# An antibody Fv against a PemK-like, MazF-like toxin

The target was a PemK-like, MazF-like toxin from a type II toxin-antitoxin system of Pseudomonadota. The modelled site lay mostly on its loops and took in both ends of the chain.

Target sequence: MAIDLPQSGQVIRYSYLWHDEYGRGLEEGRKDRPCAVILALARDDGETQVVVLPITHSPPSDPSHAVAIPAATKQRLGLDDLPSFIVLTEANRFFWPGPDLRPFETDAGSRVVYGLLPRKLFLEVRDRFVQLARAGRAGFVPRSE

Starting Fv: VH: QVQLQESGPGLVKPSETLSLTCTVSGFSLNRYRLHWVRQAPGKGLEWLGVIRFGGRTNYNTPFTSRLTISVDTSKNQFSLKLSSVTAADTAVYYCARLGRTGKNHWGQGTLVTVSS VL: EIVLTQSPDFQSVTPKEKVTITCRASQSVYRFYHWYQQKPDQSPKLLIKHGSTRQSGIPSRFSGSGSGTDFTLTINSLEAEDAATYYCQQAHINISTFGQGTKLEIK

Folding the sequences together gives this model.
């Protein structure tokens, strides 16, 4: 399977590792989930650094810690019809494509990308995550290979 | 210190199920990818499959109908079952922890012969 | 399924010579391929991870290069102890595979 270069705002299928799982020494998440790409940075050395936020059905206890995904967006991306939230308090960081991408099958073949978030939603998610990260209130998990 | 050791019968009759156990020490099973690899006499390495955190498995394509890998955390063991064996399944079987940090840990291997 | 084809299958070599072993993947594996050394009656030993990262304790005469579908293991100035079978492995996504192996013998 050929894997295209990543784009900020994409939703990908990914083996996300929760920050508390990482702290307990786990090397892989319990399930594969949609994740939002908030950064895709081509570096001078030819590597592309990616930062992703997890998407979950668990509503946030603090509304400032997540952004709900509109149902129309979920339908267009081919996600399930359950309420979903982009979590802003943690991220995974890795070099693309990495071993944690998870292919899924479509009529057009195997893919790792569901599609793009709407631009306004993407900017809100990115800006709020950056604000939390700069305040020391977001955790990063490196997914080295 | 990390150790893996294979155990099980060295002789299995054709059409029966090959069952092996890998006993581990020095790490928690449920934190790592745990692999089975085999090598027929005089032949190359053949990757069989992996069990991942959360019990999810990936099997090499030729084995998807015959292979089961499972874990028993209470015994610090993970296992392999390969059904409907033939003489072509005669091999040295290795269990391995192939970690993301670059360190690999292999068992010493156990020969399983499939013969009447 | 990603098939790895090594070349050569077998090579008889003189000490101090440079040896090159190649591996070709049926589709891109990016940098997620590895090289192993296996001596008789021993478990495989990881030499090179992710194409070019030499593992701790591996002599500097071993090096790896390439990416995508074509990659090589080079042994500069072969030593007698390097007689072994060498395997490439891909481990990119979900399913791993090994090449068929390259046996090196000392003349």

Binder residues carry the prefix H: (heavy chain) or L: (light chain), and unprefixed residues belong to the target. Numbering runs sequentially along each chain and follows no antibody scheme. Every structure and binding outcome here came from computation rather than experiment. Each variant was made from, and compared with, the best design up to that point, called the parent.

## CDR-L1 and CDR-H2

The change L:Y30L was predicted to bind more loosely than the parent and was dropped. It replaced an aromatic ring and its hydroxyl in CDR-L1 with a smaller aliphatic side chain. Neither the starting design nor the variant could be placed reliably on the target, so contacts could not explain the result.

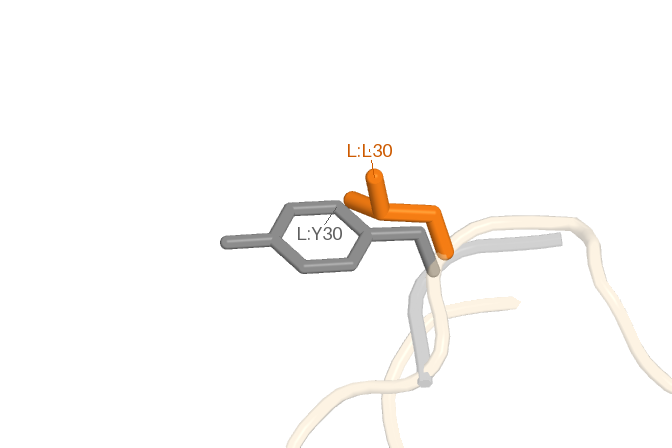
L:Y30L, with the parent laid onto the new pose, the old side chain gray and the new one orange; target residues, otherwise blue, were too distant to draw. These views use one predicted model apiece and draw its polar contacts as dashes; the text follows the consensus of the predictions, so the two can differ.

Compared with the parent, the binder carrying H:F53S showed a gain in predicted affinity, and the change was kept. The parent had no dependable pose, whereas H:Ser53 in CDR-H2 rested against Arg30 and hydrogen-bonded to its backbone. A small polar side chain may have let this loop approach the target where a phenyl ring could not.

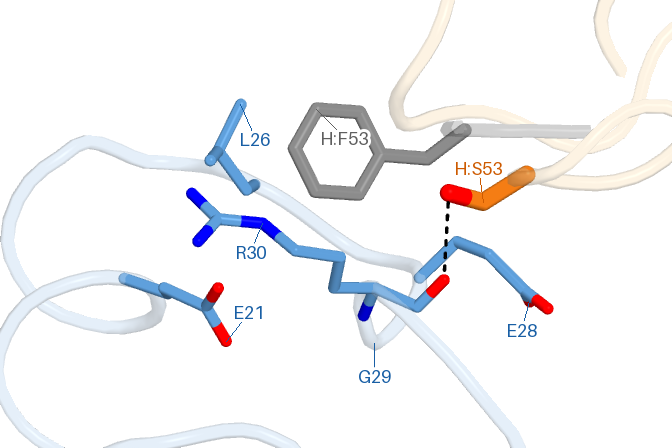
H:F53S beside target Glu21, Leu26, Glu28, Gly29 and Arg30.

With H:N58E, the modelled complex appeared far more stable, and this variant became the parent. H:Asn58 in CDR-H2 had made no lasting contact, while the longer, negatively charged glutamate formed a salt bridge with Arg102.

Elsewhere, H:Arg33 settled against Pro99, L:Tyr30 met Trp96, and L:Gln27 hydrogen-bonded to the Ala2 backbone, although H:Arg31 lost contacts with Glu21, Glu28 and Arg30. The new charge pair probably helped seat both chains.

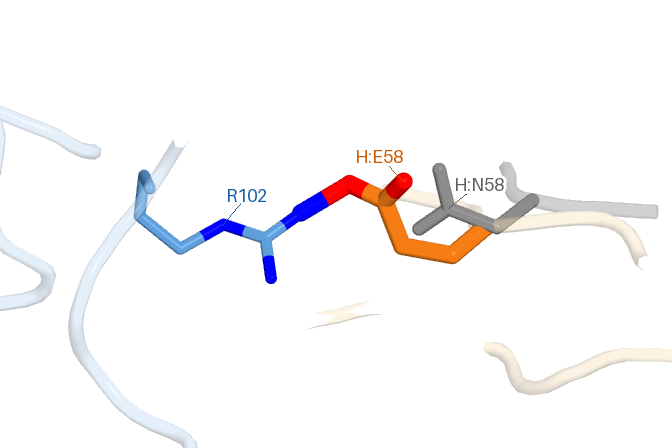
H:N58E with target Arg102.

## The heavy-chain loops around Glu27 and Glu28

H:T101L was predicted to be about level with the parent and was not kept. H:Thr101 in CDR-H3 had hydrogen-bonded to Glu27, whereas leucine, lacking a hydroxyl, only grazed Ser144. L:Ile93 also came away from Leu101. New contacts may have offset these losses: H:Arg31 paired with Glu21, and H:Arg56 reached Asp32 and the Arg30 backbone.

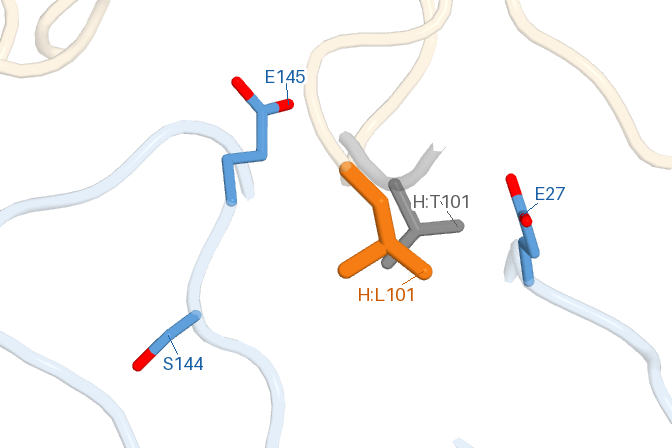
H:T101L with target Glu27, Ser144 and Glu145.

Relative to the parent, the H:R33F variant showed a large loss of predicted affinity and was discarded. H:Arg33 in CDR-H1 had formed salt bridges with Glu28 and Asp100, and had both lain against Pro99 and hydrogen-bonded to its backbone. With phenylalanine, no reliable pose emerged. The ring offered neither charge nor hydrogen-bond donors, which probably broke a link to two separate target loops.

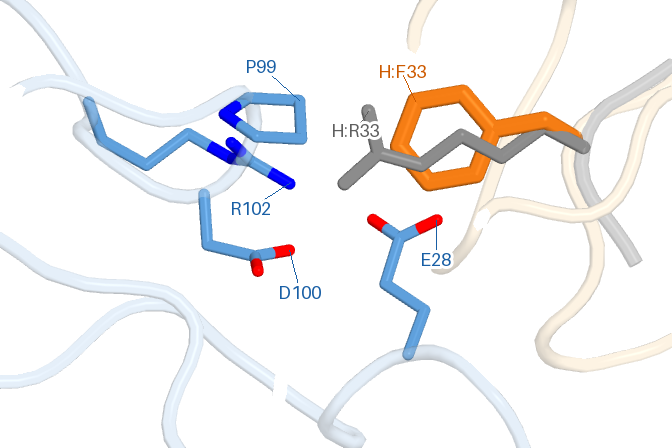
H:R33F with target Glu28, Pro99, Asp100 and Arg102.

Carrying H:R52Y, the complex was computed to be much less stable, so the parent stayed. H:Arg52 in CDR-H2 had made salt bridges with Glu28 and Asp32, hydrogen-bonded to Ser15, and lain against Arg102 despite their like charges. The variant adopted a different pose, with the tyrosine against Glu27 and Ser144. This suggested that the arginine's charge pairs helped set the binder's orientation.

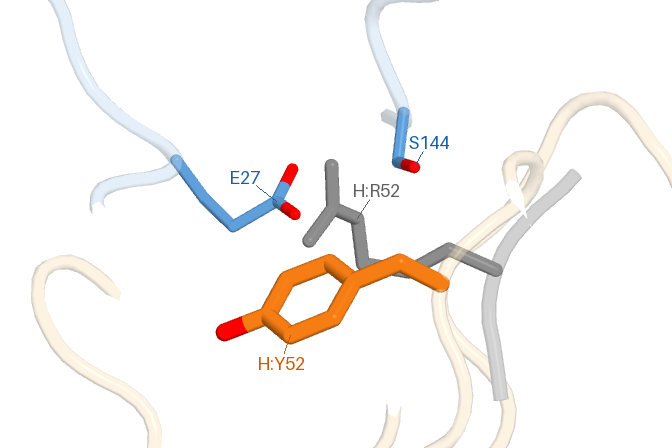
H:R52Y, with the parent laid onto the new pose, near target Glu27 and Ser144.

H:Y32R came out as probably tighter than the parent in the prediction and was carried forward. H:Tyr32 in CDR-H1 had leaned on Glu27, and arginine kept that contact while adding a salt bridge. Its neighbour H:Arg31 also gained a salt bridge with Glu21 and hydrogen bonds to the Glu28 backbone. A positive side chain seemed to suit this acidic stretch better than a neutral ring.

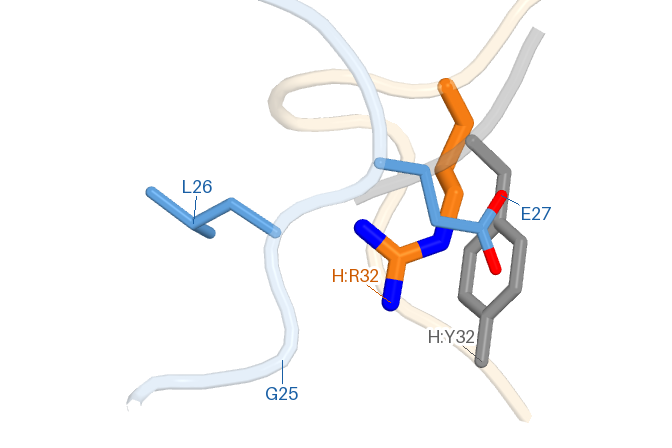
H:Y32R beside target Gly25, Leu26 and Glu27.

## CDR-L3 at Pro97

Against the new parent, the binder carrying L:H92L showed essentially no shift in predicted affinity, and histidine was retained. L:His92 had touched Pro97 and shared a backbone-to-backbone hydrogen bond with Gly98. Leucine kept the proline contact without that bond. L:Ile93 picked up contacts with Arg102 and Pro103, perhaps balancing packing lost elsewhere at Phe95, Pro99 and Ser144.

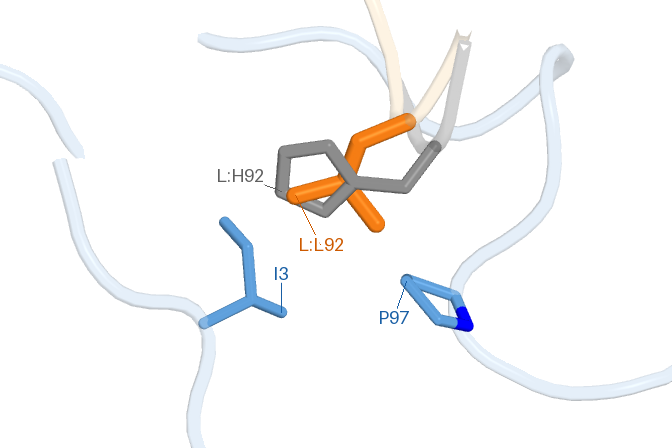
L:H92L with target Ile3 and Pro97.

With L:H92F, the modelled complex appeared far less stable than the parent's, and the change was dropped. Phenylalanine lay against Ile3 and made neither of the histidine's contacts. The salt bridge from H:Glu58 to Arg102 also disappeared, as did the packing of H:Arg33 on Pro99. Since leucine had given up the Gly98 bond at no evident cost, the likelier problem was that the larger ring fitted poorly at Pro97 and disturbed the wider interface.

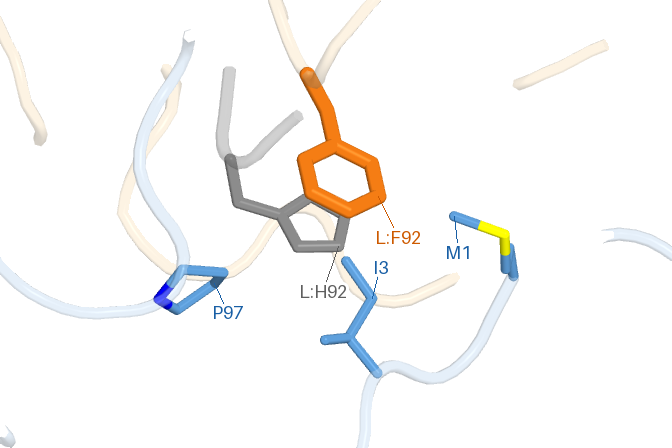
L:H92F with target Met1, Ile3 and Pro97.

## CDR-H2 at Asp32

H:R52N was predicted to bind far more loosely than the parent and was set aside. The short, neutral asparagine only brushed Arg102, leaving neither of the arginine's salt bridges with Glu28 and Asp32. The pairs of H:Arg33 with Asp100 and H:Glu58 with Arg102 were lost too. Taken with the tyrosine variant, this pointed to a need for positive charge on a long side chain.

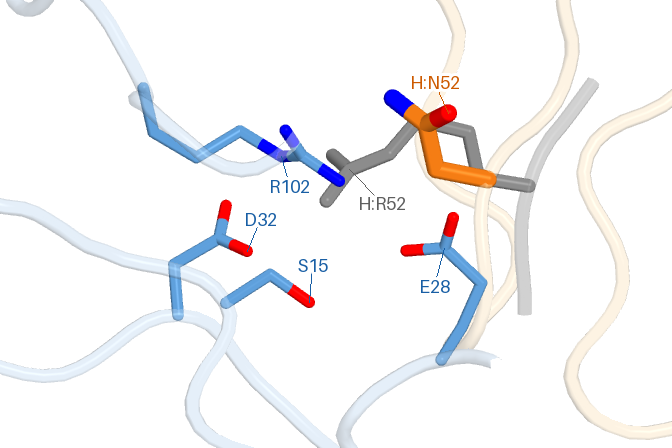
H:R52N with target Ser15, Glu28, Asp32 and Arg102.

In comparison to the parent, the H:R56Y variant showed a steep fall in computed affinity and was not kept. H:Arg56 had formed a salt bridge with Asp32, which tyrosine scarcely reached. The bridges from H:Arg52 to Glu28 and from H:Glu58 to Arg102 also went, although H:Arg100 gained one with Glu28. The charged residues of CDR-H2 therefore seemed to support one another as a network.

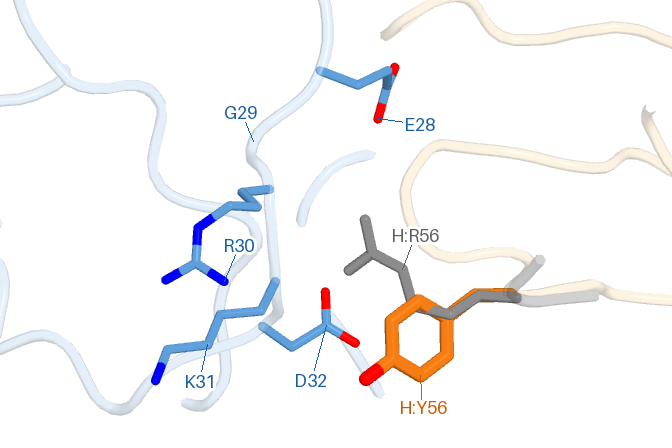
H:R56Y beside the target stretch from Glu28 to Asp32.

## The Phe95 to Asp100 segment and the C-terminal tail

Carrying L:F32D, the complex appeared much less stable in the model, and the parent stood. L:Phe32 in CDR-L1 had spread across Phe95, Trp96, Pro97, Gly98 and Pro99, whereas aspartate only skimmed Pro97 and Gly98. Nearby, L:Tyr30 lost Leu5 and Trp96, and L:Gln27 lost its bond to Ala2. A small carboxylate is costly to strip of water and was probably a poor match for this nonpolar patch.

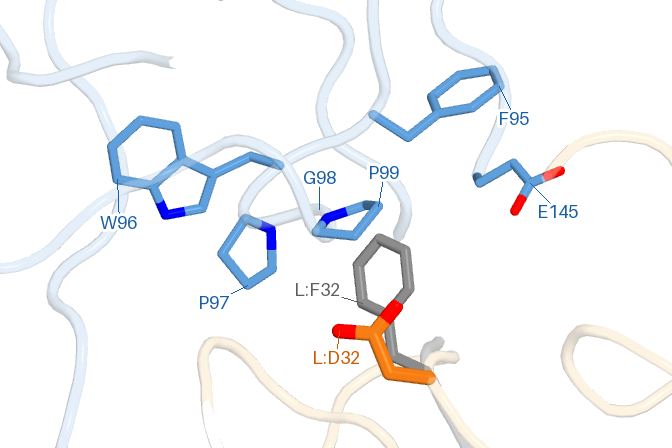
L:F32D with target Phe95 through Pro99 and Glu145.

The prediction for H:R33K was far looser binding than the parent's, so arginine stayed. Lysine still touched Glu28 and hydrogen-bonded to the Pro99 backbone, but it formed neither salt bridge with Glu28 or Asp100 and remained near the like charge of Arg102. H:Glu58 also lost its pairing with Arg102. Positive charge alone was apparently not enough. Arginine's broad guanidinium group can donate hydrogen bonds across a wider span than lysine's amine, which may have let it hold both acids at once.

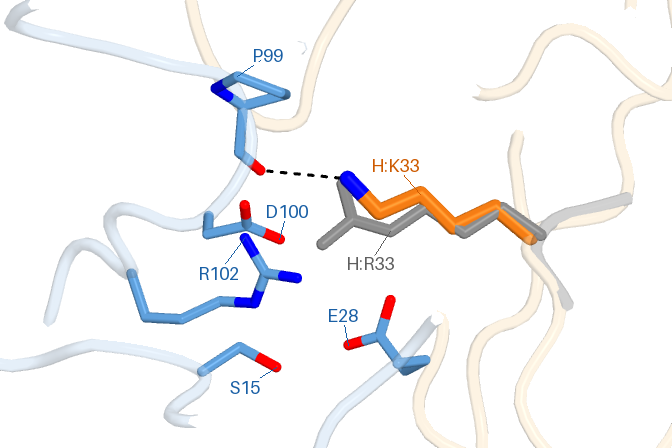
H:R33K with target Ser15, Glu28, Pro99, Asp100 and Arg102.

Compared with the parent, the binder carrying H:R100F showed a loss of predicted affinity and was dropped. H:Arg100 in CDR-H3 had rested on Ser144 and Glu145, while phenylalanine lay against Arg143. H:Arg52 traded its bridge with Asp32 for one with Asp100, and H:Arg33 and L:Gln27 lost hydrogen bonds to the target backbone. Arginine may have suited the polar, acidic chain end better, though it had made no salt bridge there and the distant shifts could also have mattered.

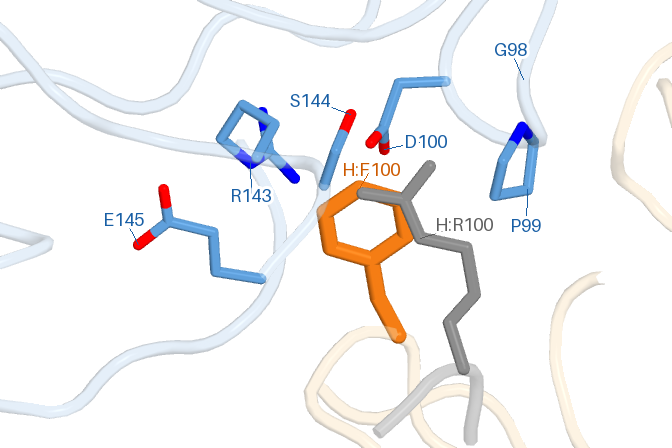
H:R100F with target Gly98 through Asp100 and Arg143 through Glu145.

## The whole interface

The best design combined H:F53S, H:N58E and H:Y32R. It was predicted to bind far better than the start, and its interface was modelled with confidence.

Final Fv: VH: QVQLQESGPGLVKPSETLSLTCTVSGFSLNRRRLHWVRQAPGKGLEWLGVIRSGGRTEYNTPFTSRLTISVDTSKNQFSLKLSSVTAADTAVYYCARLGRTGKNHWGQGTLVTVSS VL: EIVLTQSPDFQSVTPKEKVTITCRASQSVYRFYHWYQQKPDQSPKLLIKHGSTRQSGIPSRFSGSGSGTDFTLTINSLEAEDAATYYCQQAHINISTFGQGTKLEIK

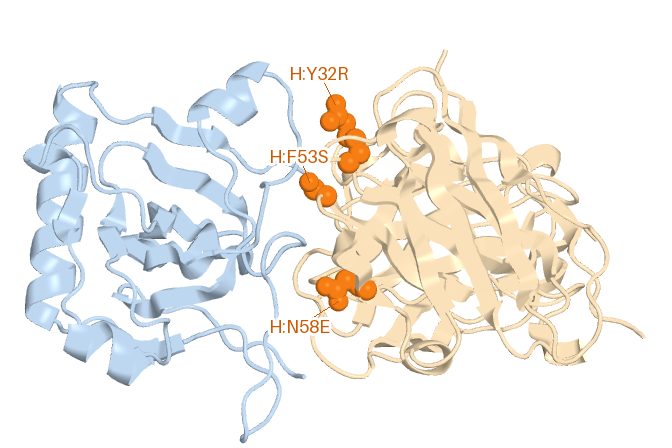
The whole final complex, with the target pale blue, the binder pale orange and the side chains that differ from the start as orange spheres.

The predictions favoured heavy-chain arginines facing the target's acidic residues: H:Arg33 between Glu28 and Asp100, H:Arg52 between Glu28 and Asp32, H:Arg56 at Asp32, and H:Arg32 at Glu27. H:Arg31 and H:Arg97 added bridges to Glu21 and Glu27 but were never varied. Alongside these, the models preferred an acid at H:58 to pair with Arg102, a small polar residue at H:53, and arginine over phenylalanine at H:100.

On the light chain, they favoured a nonpolar ring at L:32 over the Phe95 to Pro99 patch, flanked by L:Tyr30 and L:Ile93, with a medium-sized histidine or leucine at L:92. They argued against charge at L:32, phenylalanine at L:92 or H:53, neutral replacements for the salt-bridging arginines, and even lysine at H:33.